# Mutating an antibody Fv against ribosomal protein L7ae

The target is 50S ribosomal protein L7ae from unclassified Eubacteriales, possibly a single domain of it: MLENKIYSMLSLCQRAGKLCSGSFTCEKAIKNGKCKVLIIAEDVTGNTKPDFENMCKYYKVPMYTFSSKEKLGKYIGKSERAVVGIMDNNFATKIEGMLKQV

The starting binder is an antibody Fv: VH: EVQLVQSGAEVKKPGESLRISCKGSGYTLTNQIIEWVRQMPGKGLEWMGDISLQRSASNYSPSFQGHVTISADKSISTAYLQWSSLKASDTAMYYCARGGKPTEVSLAYWGQGTLVTVSS VL: DIVMTQTPLSLPVTPGEPASISCKSSQSLYFSLKGSDYLTWYLQKPGQSPQLLIYWASKRASGVPDRFSGSGSGTDFTLKISRVEAEDVGVYYCQNAYKIPFTFGQGTKLEIK

In silico complex, binder last:
């Protein structure tokens, strides 16, 4: 139930043009200060997770592990996505609040 | 031209408080991360922590967590390193530094250092 | 925390001869998104602030002479000076630039013998 609310907010965030997705795009948004919260899928492998953990810690961007690559892509209308970034303070506050309860 | 200018040398006694500063100039410091590095007399460099001026958020090395406070005033492009109660073991040179392009984590710009001497 | 181990800690050299400094990290410094090893080298000349020499293990910073070169990957890194000059005297540090805390090696003091 809480997961479904998070997916609905991600879908809304994407439709509002306030969500970035994919490793390259999210990296750029983290570095330029536009990314307010980062979400990484639970099933990413290799160095992707530690790389984003280190980057988010350095740039002071909160990071959460949630969902799968398949579901993150599905609920934002895209193919598999290892990472998504929230680029709006209001969306970030609401989504982060729900992520902390999971 | 990017510059980091630190406050002057300090001579203090154990138990006293202290705040030293690092002022940046030569470009906009928004989205800038200022690092603090300690060098005890005759010893190597130690990373203490950092602060984002834009986010007013800090990270600390575990060795310094709870011992110092890193803060900033972005309106004057200044970062601070602060002790509430100095110890003799805090005697050291303290540098601020920041990254440059293309990588921001490699410290291209260094302040001149602030010597802090703590003795009874 | 990533431990950075430099060898040697003291390096007396004759001017004009090559010098080599090893730095080993307890964990990989490879940043796969960038395809680079996040290992940085600094020189601290006597009485001065540290200065950046090498970033991403092998890239010279602006103004650094080409007699300085960095190499290595993963956990094993080397700084080389092809022909040591008197102005190269000081302490050389490697630093983990991959993961906070950004720990330094112990330093290698290069001296003219």
């Amino acid at each position: 139930m809480l997961e479904n609310k998070i997916y609905s907010m991600l879908s809304l965030c994407q439709r509002a043009g306030k969500l970035c997705s994919g490793s390259f795009t999210c990296e750029k948004a983290i570095k330029n200060g536009k990314c307010k919260v980062l979400i990484i899928a639970e099933d990413v492998t290799g160095n992707t997770k530690p790389d984003f953990e280190n980057m988010c810690k350095y740039y002071k961007v909160p990071m959460y592990t949630f969902s799968s690559k398949e579901k993150l892509g599905k609920y934002i209308g895209k193919s598999e996505r290892a990472v998504v970034g929230i680029m709006d303070n209001n969306f970030a506050t609401k989504i982060e609040g729900m992520l902390k309860q999971v | 031209e990017v510059q980091l200018v630190q406050s002057g040398a300090e001579v203090k006694k154990p138990g006293e408080s202290l705040r030293i500063s690092c002022k940046g100039s030569g470009y906009t410091l928004t989205n800038q991360i200022i690092e603090w590095v300690r060098q005890m007399p005759g010893k190597g460099l130690e990373w203490m922590g950092d602060i984002s001026l834009q986010r007013s958020a800090s990270n600390y090395s575990p060795s310094f967590q709870g011992h110092v406070t890193i803060s900033a005033d972005k309106s004057i492009s200044t970062a601070y390193l602060q002790w509430s109660s100095l110890k003799a073991s805090d005697t050291a040179m303290y540098y601020c530094a920041r990254g440059g392009k293309p990588t921001e984590v490699s410290l291209a710009y260094w302040g001149q250092g602030t010597l802090v001497t703590v003795s009874s | 925390d990533i431990v950075m181990t430099q060898t040697p800690l003291s390096l007396p050299v004759t001017p004009g001869e090559p010098a080599s400094i090893s730095c080993k990290s307890s964990q990989s410094l490879y940043f796969s998104l960038k395809g680079s090893d996040y290992l940085t080298w600094y020189l601290q000349k006597p009485g001065q602030s540290p200065q950046l020499l090498i970033y991403w293990a092998s890239k010279r910073a602006s103004g650094v002479p080409d007699r300085f070169s960095g190499s290595g990957s993963g956990t094993d890194f080397t700084l080389k000076i092809s022909r040591v000059e008197a102005e190269d005297v000081g302490v050389y540090y490697c630093q983990n630039a991959y993961k906070i805390p950004f720990t330094f090696g112990q330093g290698t003091k290069l001296e003219i013998k």

The site is mostly helical, taking in the target's Glu27 and Lys31, the stretch from Asn47 to Tyr59, and Lys60 in the loop that follows. Binder residues are marked HC (heavy chain) or LC (light chain) and numbered sequentially along each chain. Unmarked residues belong to the target.

None of these binders has been made or assayed, so every structure and binding effect is a prediction. Each mutant is built on and compared with the baseline, the best design so far.

## HC CDR2 and the Lys60 loop

HC Ala57 rests against the target's Lys60. Does HC Ala57→Lys affect binding?

It doesn't appear to in the prediction, and the baseline stays. The new lysine still rests against Lys60. Its flexible side chain may keep the two positive charges apart.

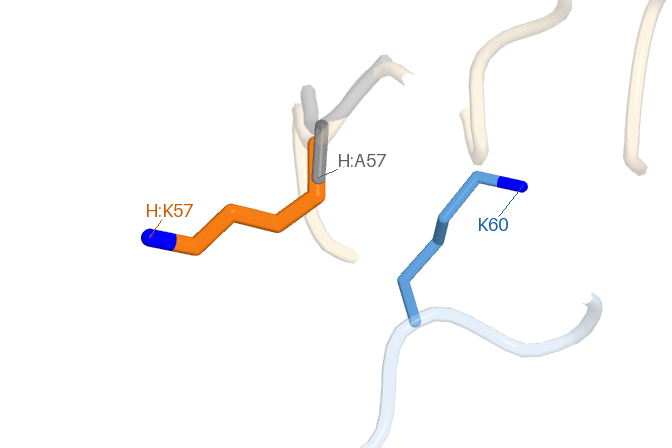
HC Ala57→Lys beside Lys60, with the old side chain in gray, the new one in orange and the target in blue. The close-ups each come from a single predicted structure, whose polar contacts are dashed; a bond that most other predictions lack is treated as absent in the text.

HC Asn59 lies against Lys57 and Lys60 and hydrogen-bonds to the Lys57 backbone. Could HC Asn59→Ile cost the binder some of its grip?

Yes, the predicted grip loosens sharply, and the mutation is dropped. Isoleucine touches both lysines, but its hydrocarbon side chain cannot form a hydrogen bond. That loss is the likely cause.

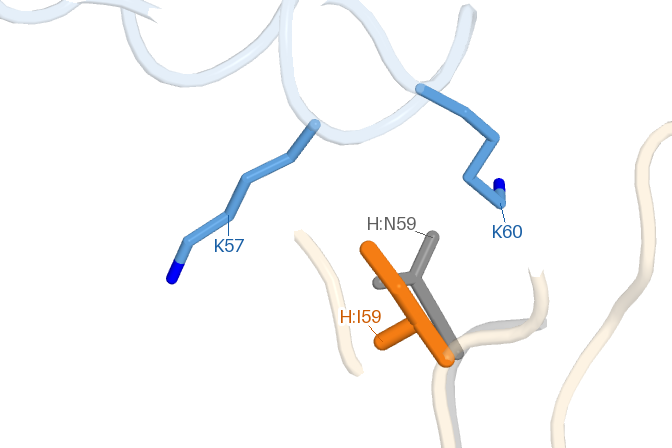
HC Asn59→Ile with the target's Lys57 and Lys60.

## The helix from Asp51 to Tyr59

LC Leu33 sits against Asp51 and Phe52, bonding to Asp51 through its backbone. LC Tyr98 hydrogen-bonds to Asp51 and lies against Asn54, to which its backbone also bonds. Suppose LC Leu33→Ile and LC Tyr98→His were present: would this be a poorer binder?

Yes, a much poorer one in the model, so neither is kept. The isoleucine adds contact with Glu27 but loses the backbone bond, while the shorter histidine only grazes Asp51 and Asn54. Several HC contacts also rearrange. The lost bonds to Asp51 plausibly matter, though either mutation could be responsible.

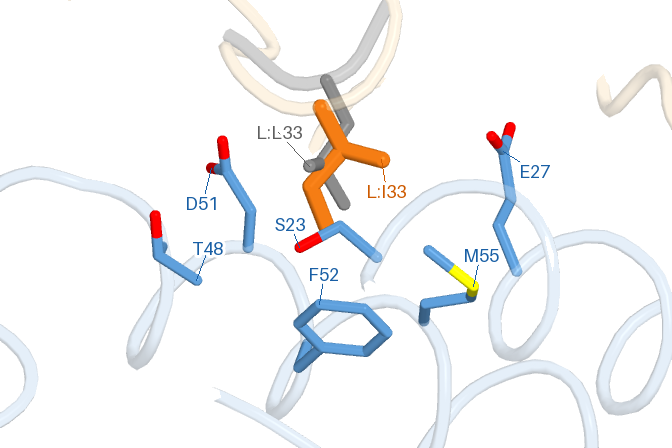
LC Leu33→Ile among target residues including Glu27, Asp51 and Phe52.

HC Ser58 just brushes Lys60. HC Glu104 lies against Tyr59 and hydrogen-bonds to it, while its backbone bonds to Tyr58. Would HC Ser58→Asn with HC Glu104→Asp improve, impair or maintain binding?

The pair is predicted to maintain it, leaving the baseline unchanged. The asparagine remains peripheral, and the shorter aspartate preserves both bonds and touches both tyrosines. HC Arg55 loses its bond to the Tyr59 backbone at no evident net cost.

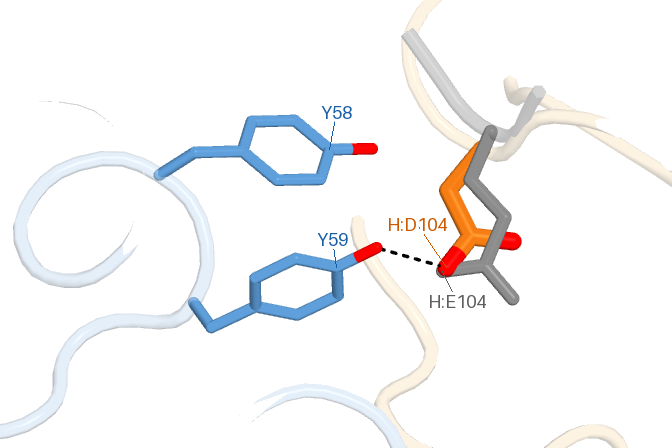
HC Glu104→Asp with the target's Tyr58 and Tyr59.

HC Ile51 has only slight contact with Lys60, while LC Ser32 hydrogen-bonds to Asp51 through both side chain and backbone. Do HC Ile51→Glu and LC Ser32→Tyr affect binding?

They don't seem to in the model, and neither is adopted. The glutamate hardly engages Lys60. The tyrosine gives up the side-chain bond, keeps the backbone bond and reaches Asn47. Among other shifts, HC Glu104 trades its Tyr59 bond for a salt bridge with Lys31, so gains and losses may cancel.

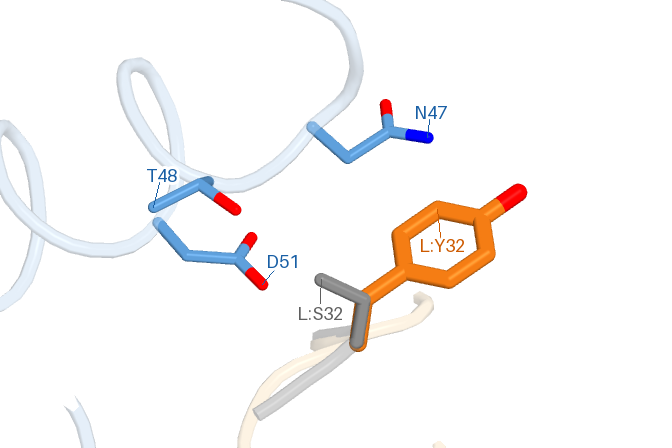
LC Ser32→Tyr with the target's Asn47, Thr48 and Asp51.

HC Ala57 touches Lys60, and LC Tyr98 bonds to Asp51 and Asn54. Could HC Ala57→Tyr with LC Tyr98→Thr weaken the binder's hold?

Yes, the computed hold is far weaker, and the pair is discarded. The binder changes pose, leaving the new tyrosine grazing Lys78 and the threonine bonded to Ser8. Threonine is probably too short to replace the original link to Asp51, but added bulk at HC 57 could also contribute.

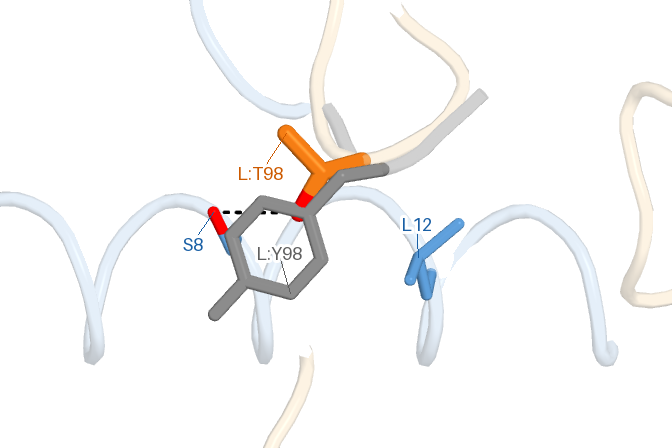
LC Tyr98→Thr with the target's Ser8 and Leu12, the two designs superimposed.

## Around Tyr58 and Lys60

LC Ile100, in CDR3, nestles against Lys57 and Tyr58. Suppose it became asparagine, LC Ile100→Asn: would binding suffer?

Yes, it is predicted to suffer badly, and the isoleucine stays. The mutant has no reliable placement on the target, so its contacts cannot be read. A polar amide is presumably a poor substitute for hydrocarbon against a tyrosine ring and a lysine's aliphatic stem.

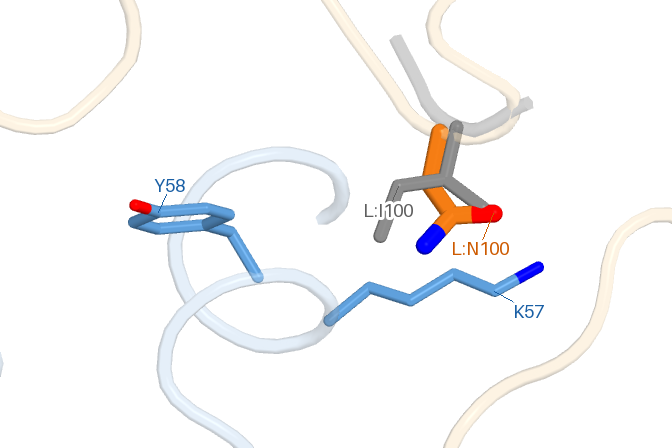
LC Ile100→Asn overlaid on the baseline pose, with the target's Lys57 and Tyr58.

HC Glu35 lightly touches Tyr58, and HC Asp50 forms a salt bridge with Lys60. Are HC Glu35→Leu and HC Asp50→Met likely to improve, impair or maintain binding?

They are predicted to impair it severely and are not carried forward. The model finds no convincing pose. Methionine cannot make the salt bridge, which is a plausible cause, but the pair removes two acidic groups and their effects cannot be separated.

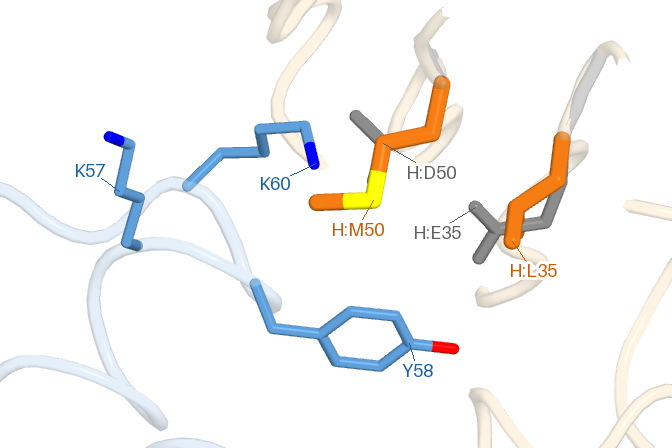
HC Glu35→Leu and HC Asp50→Met overlaid on the baseline pose, with the target's Lys57, Tyr58 and Lys60.

HC Asp50 pairs with Lys60, which HC Ser58 scarcely reaches. Does binding change with HC Asp50→Glu and HC Ser58→Gln?

It seems to: predicted binding weakens greatly, and the baseline stands. Again the pose is uncertain. Glutamate keeps the charge, so the salt bridge may depend on aspartate's shorter reach, although the glutamine cannot be ruled out.

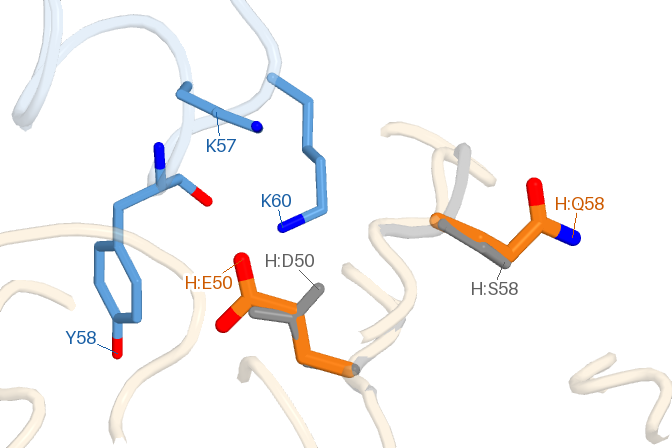
HC Asp50→Glu and HC Ser58→Gln overlaid on the baseline pose, with the target's Lys57, Tyr58 and Lys60.

HC Ile51 lies at the fringe of Lys60. Could HC Ile51→Trp cost the binder some grip?

No, the modelled grip stays much as before, and so does the baseline. HC Glu35 and HC Gln54 gain hydrogen bonds to Tyr58 and the Gly33 backbone respectively, while HC Asn59 loses contact with Lys60. Tryptophan itself hardly meets the target, which may explain why such different side chains are tolerated here.

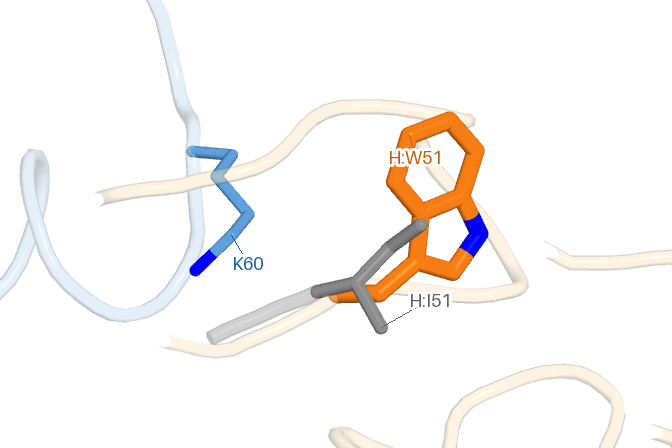
HC Ile51→Trp near the target's Lys60.

## LC CDR1 and the surrounding loops

LC Phe31 covers Asp51 and Met55. Suppose LC Phe31→Leu were present: would this be a poorer binder?

Yes, a poorer one by prediction, so phenylalanine is retained. Leucine touches Asp51 but no longer Met55, and HC Asn59 moves its hydrogen bond from Lys57 to Lys60. The larger ring probably supplies useful nonpolar contact with the methionine.

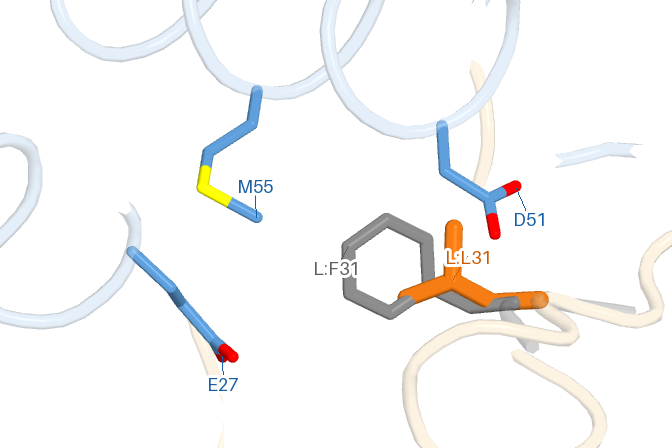
LC Phe31→Leu with the target's Glu27, Asp51 and Met55.

LC Lys34 sits close to the target's Lys31, which is also positively charged. Would LC Lys34→Glu improve, impair or maintain binding?

It is predicted to improve it, and this mutant becomes the baseline. The glutamate forms a salt bridge with Lys31. It also lies near the negative Glu27, but turning the lysine repulsion into an attraction apparently outweighs that.

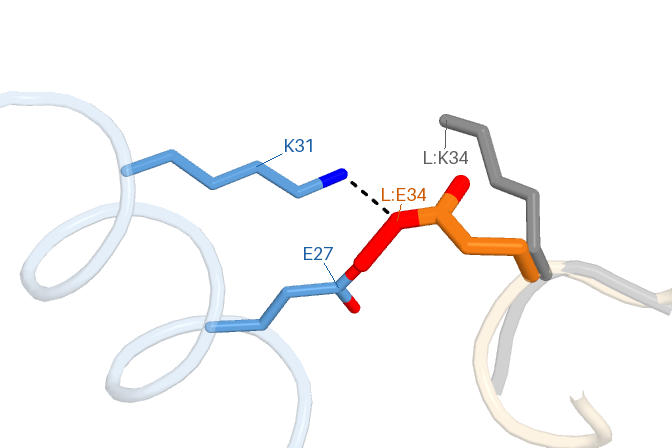
LC Lys34→Glu with the target's Glu27 and Lys31.

HC Ala57 still rests against Lys60. With LC Glu34 in place, does HC Ala57→Lys affect binding?

It doesn't appear to in the model, and alanine stays. The lysine touches Lys60, and HC Glu104 gains contact with Tyr59. As before, the position seems to accommodate a flexible side chain without profiting from it.

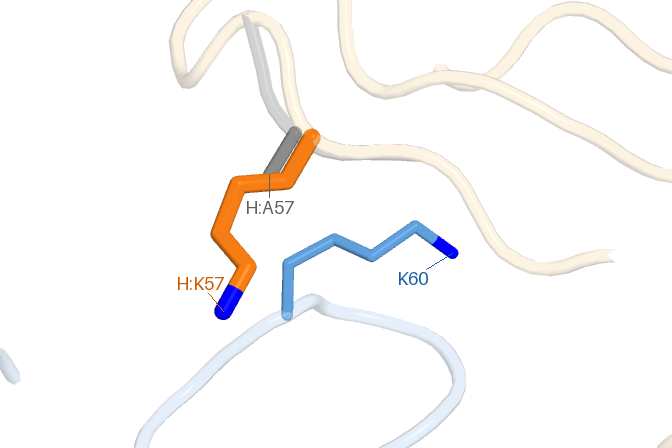
HC Ala57→Lys next to the target's Lys60.

HC Val105, in CDR3, leans on Tyr58, whereas LC Tyr38 has no lasting contact with the target. Could HC Val105→Pro with LC Tyr38→Leu loosen the grip?

No, the predicted grip tightens, and both mutations join the baseline. Proline still leans on Tyr58, the leucine makes no stable contact, and LC Glu34 now touches Glu27. These contacts do not readily explain the gain. Proline may stiffen its loop, or leucine may let LC CDR1 settle differently, but neither is tried alone.

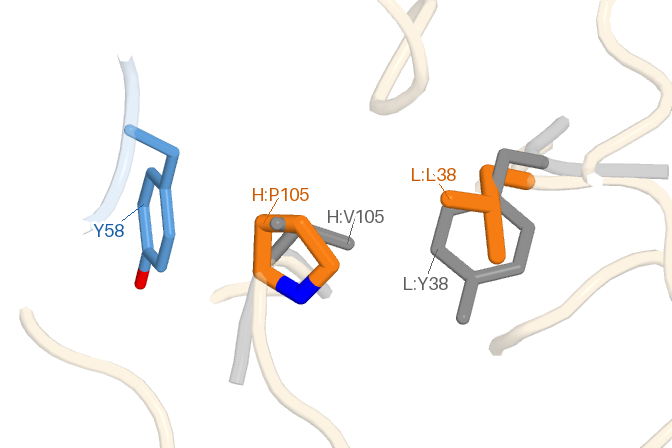
HC Val105→Pro and LC Tyr38→Leu with the target's Tyr58.

LC Leu33 touches Phe52 and bonds to Asp51 through its backbone, while LC Tyr98 bonds to Asp51 and Asn54. Suppose LC Leu33→Ile and LC Tyr98→Arg were present: would the binder be poorer?

Yes, it is modelled as poorer, and both are dropped. Arginine makes a salt bridge with Asp51 but leaves Asn54. Isoleucine again reaches Glu27 and loses the backbone bond, and LC Ile100 slips off Tyr58. The new charge pair apparently cannot repay these combined losses.

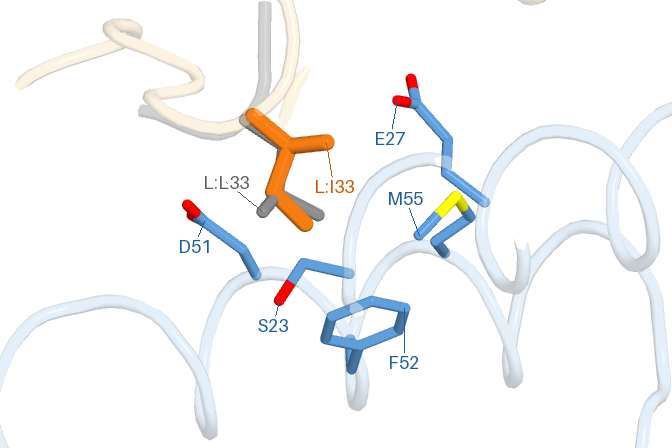
LC Leu33→Ile among target residues including Glu27, Asp51 and Phe52.

## The whole interface

The best design carries LC Lys34→Glu, LC Tyr38→Leu and HC Val105→Pro. It is predicted to bind better than the starting Fv, with a confidently modelled interface.

Its sequences are: VH: EVQLVQSGAEVKKPGESLRISCKGSGYTLTNQIIEWVRQMPGKGLEWMGDISLQRSASNYSPSFQGHVTISADKSISTAYLQWSSLKASDTAMYYCARGGKPTEPSLAYWGQGTLVTVSS VL: DIVMTQTPLSLPVTPGEPASISCKSSQSLYFSLEGSDLLTWYLQKPGQSPQLLIYWASKRASGVPDRFSGSGSGTDFTLKISRVEAEDVGVYYCQNAYKIPFTFGQGTKLEIK

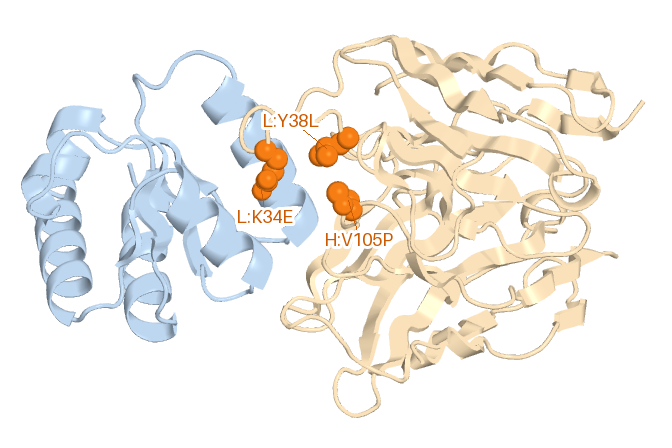
The final complex, with the target in pale blue, the binder in pale orange and the mutated side chains as orange spheres.

What does this target want from a binder?

At Lys60, the predictions favor a short acid at HC 50 and a hydrogen-bonding side chain at HC 59, where asparagine bonds to Lys60 in the final model. Around Tyr58 they favor nonpolar contact, supplied by LC Ile100, LC Phe102, HC Ile33 and HC Pro105, the last introduced together with LC Leu38. Beside Tyr59, either acid appears to serve at HC 104.

Around Asp51, they favor keeping the hydrogen bonds from LC Ser32, LC Leu33 and LC Tyr98, with an aromatic ring at LC 31 to reach Met55. Opposite Lys31, they favor an acid at LC 34. HC 51 looks tolerant but offers no predicted gain.

The predictions argue against a positive charge facing Lys31, a polar residue at LC 100, a purely nonpolar one at HC 59 and a smaller one at LC 31. Every mutant that replaces HC Asp50, LC Leu33 or LC Tyr98 also has weaker predicted binding, though always with a second mutation present.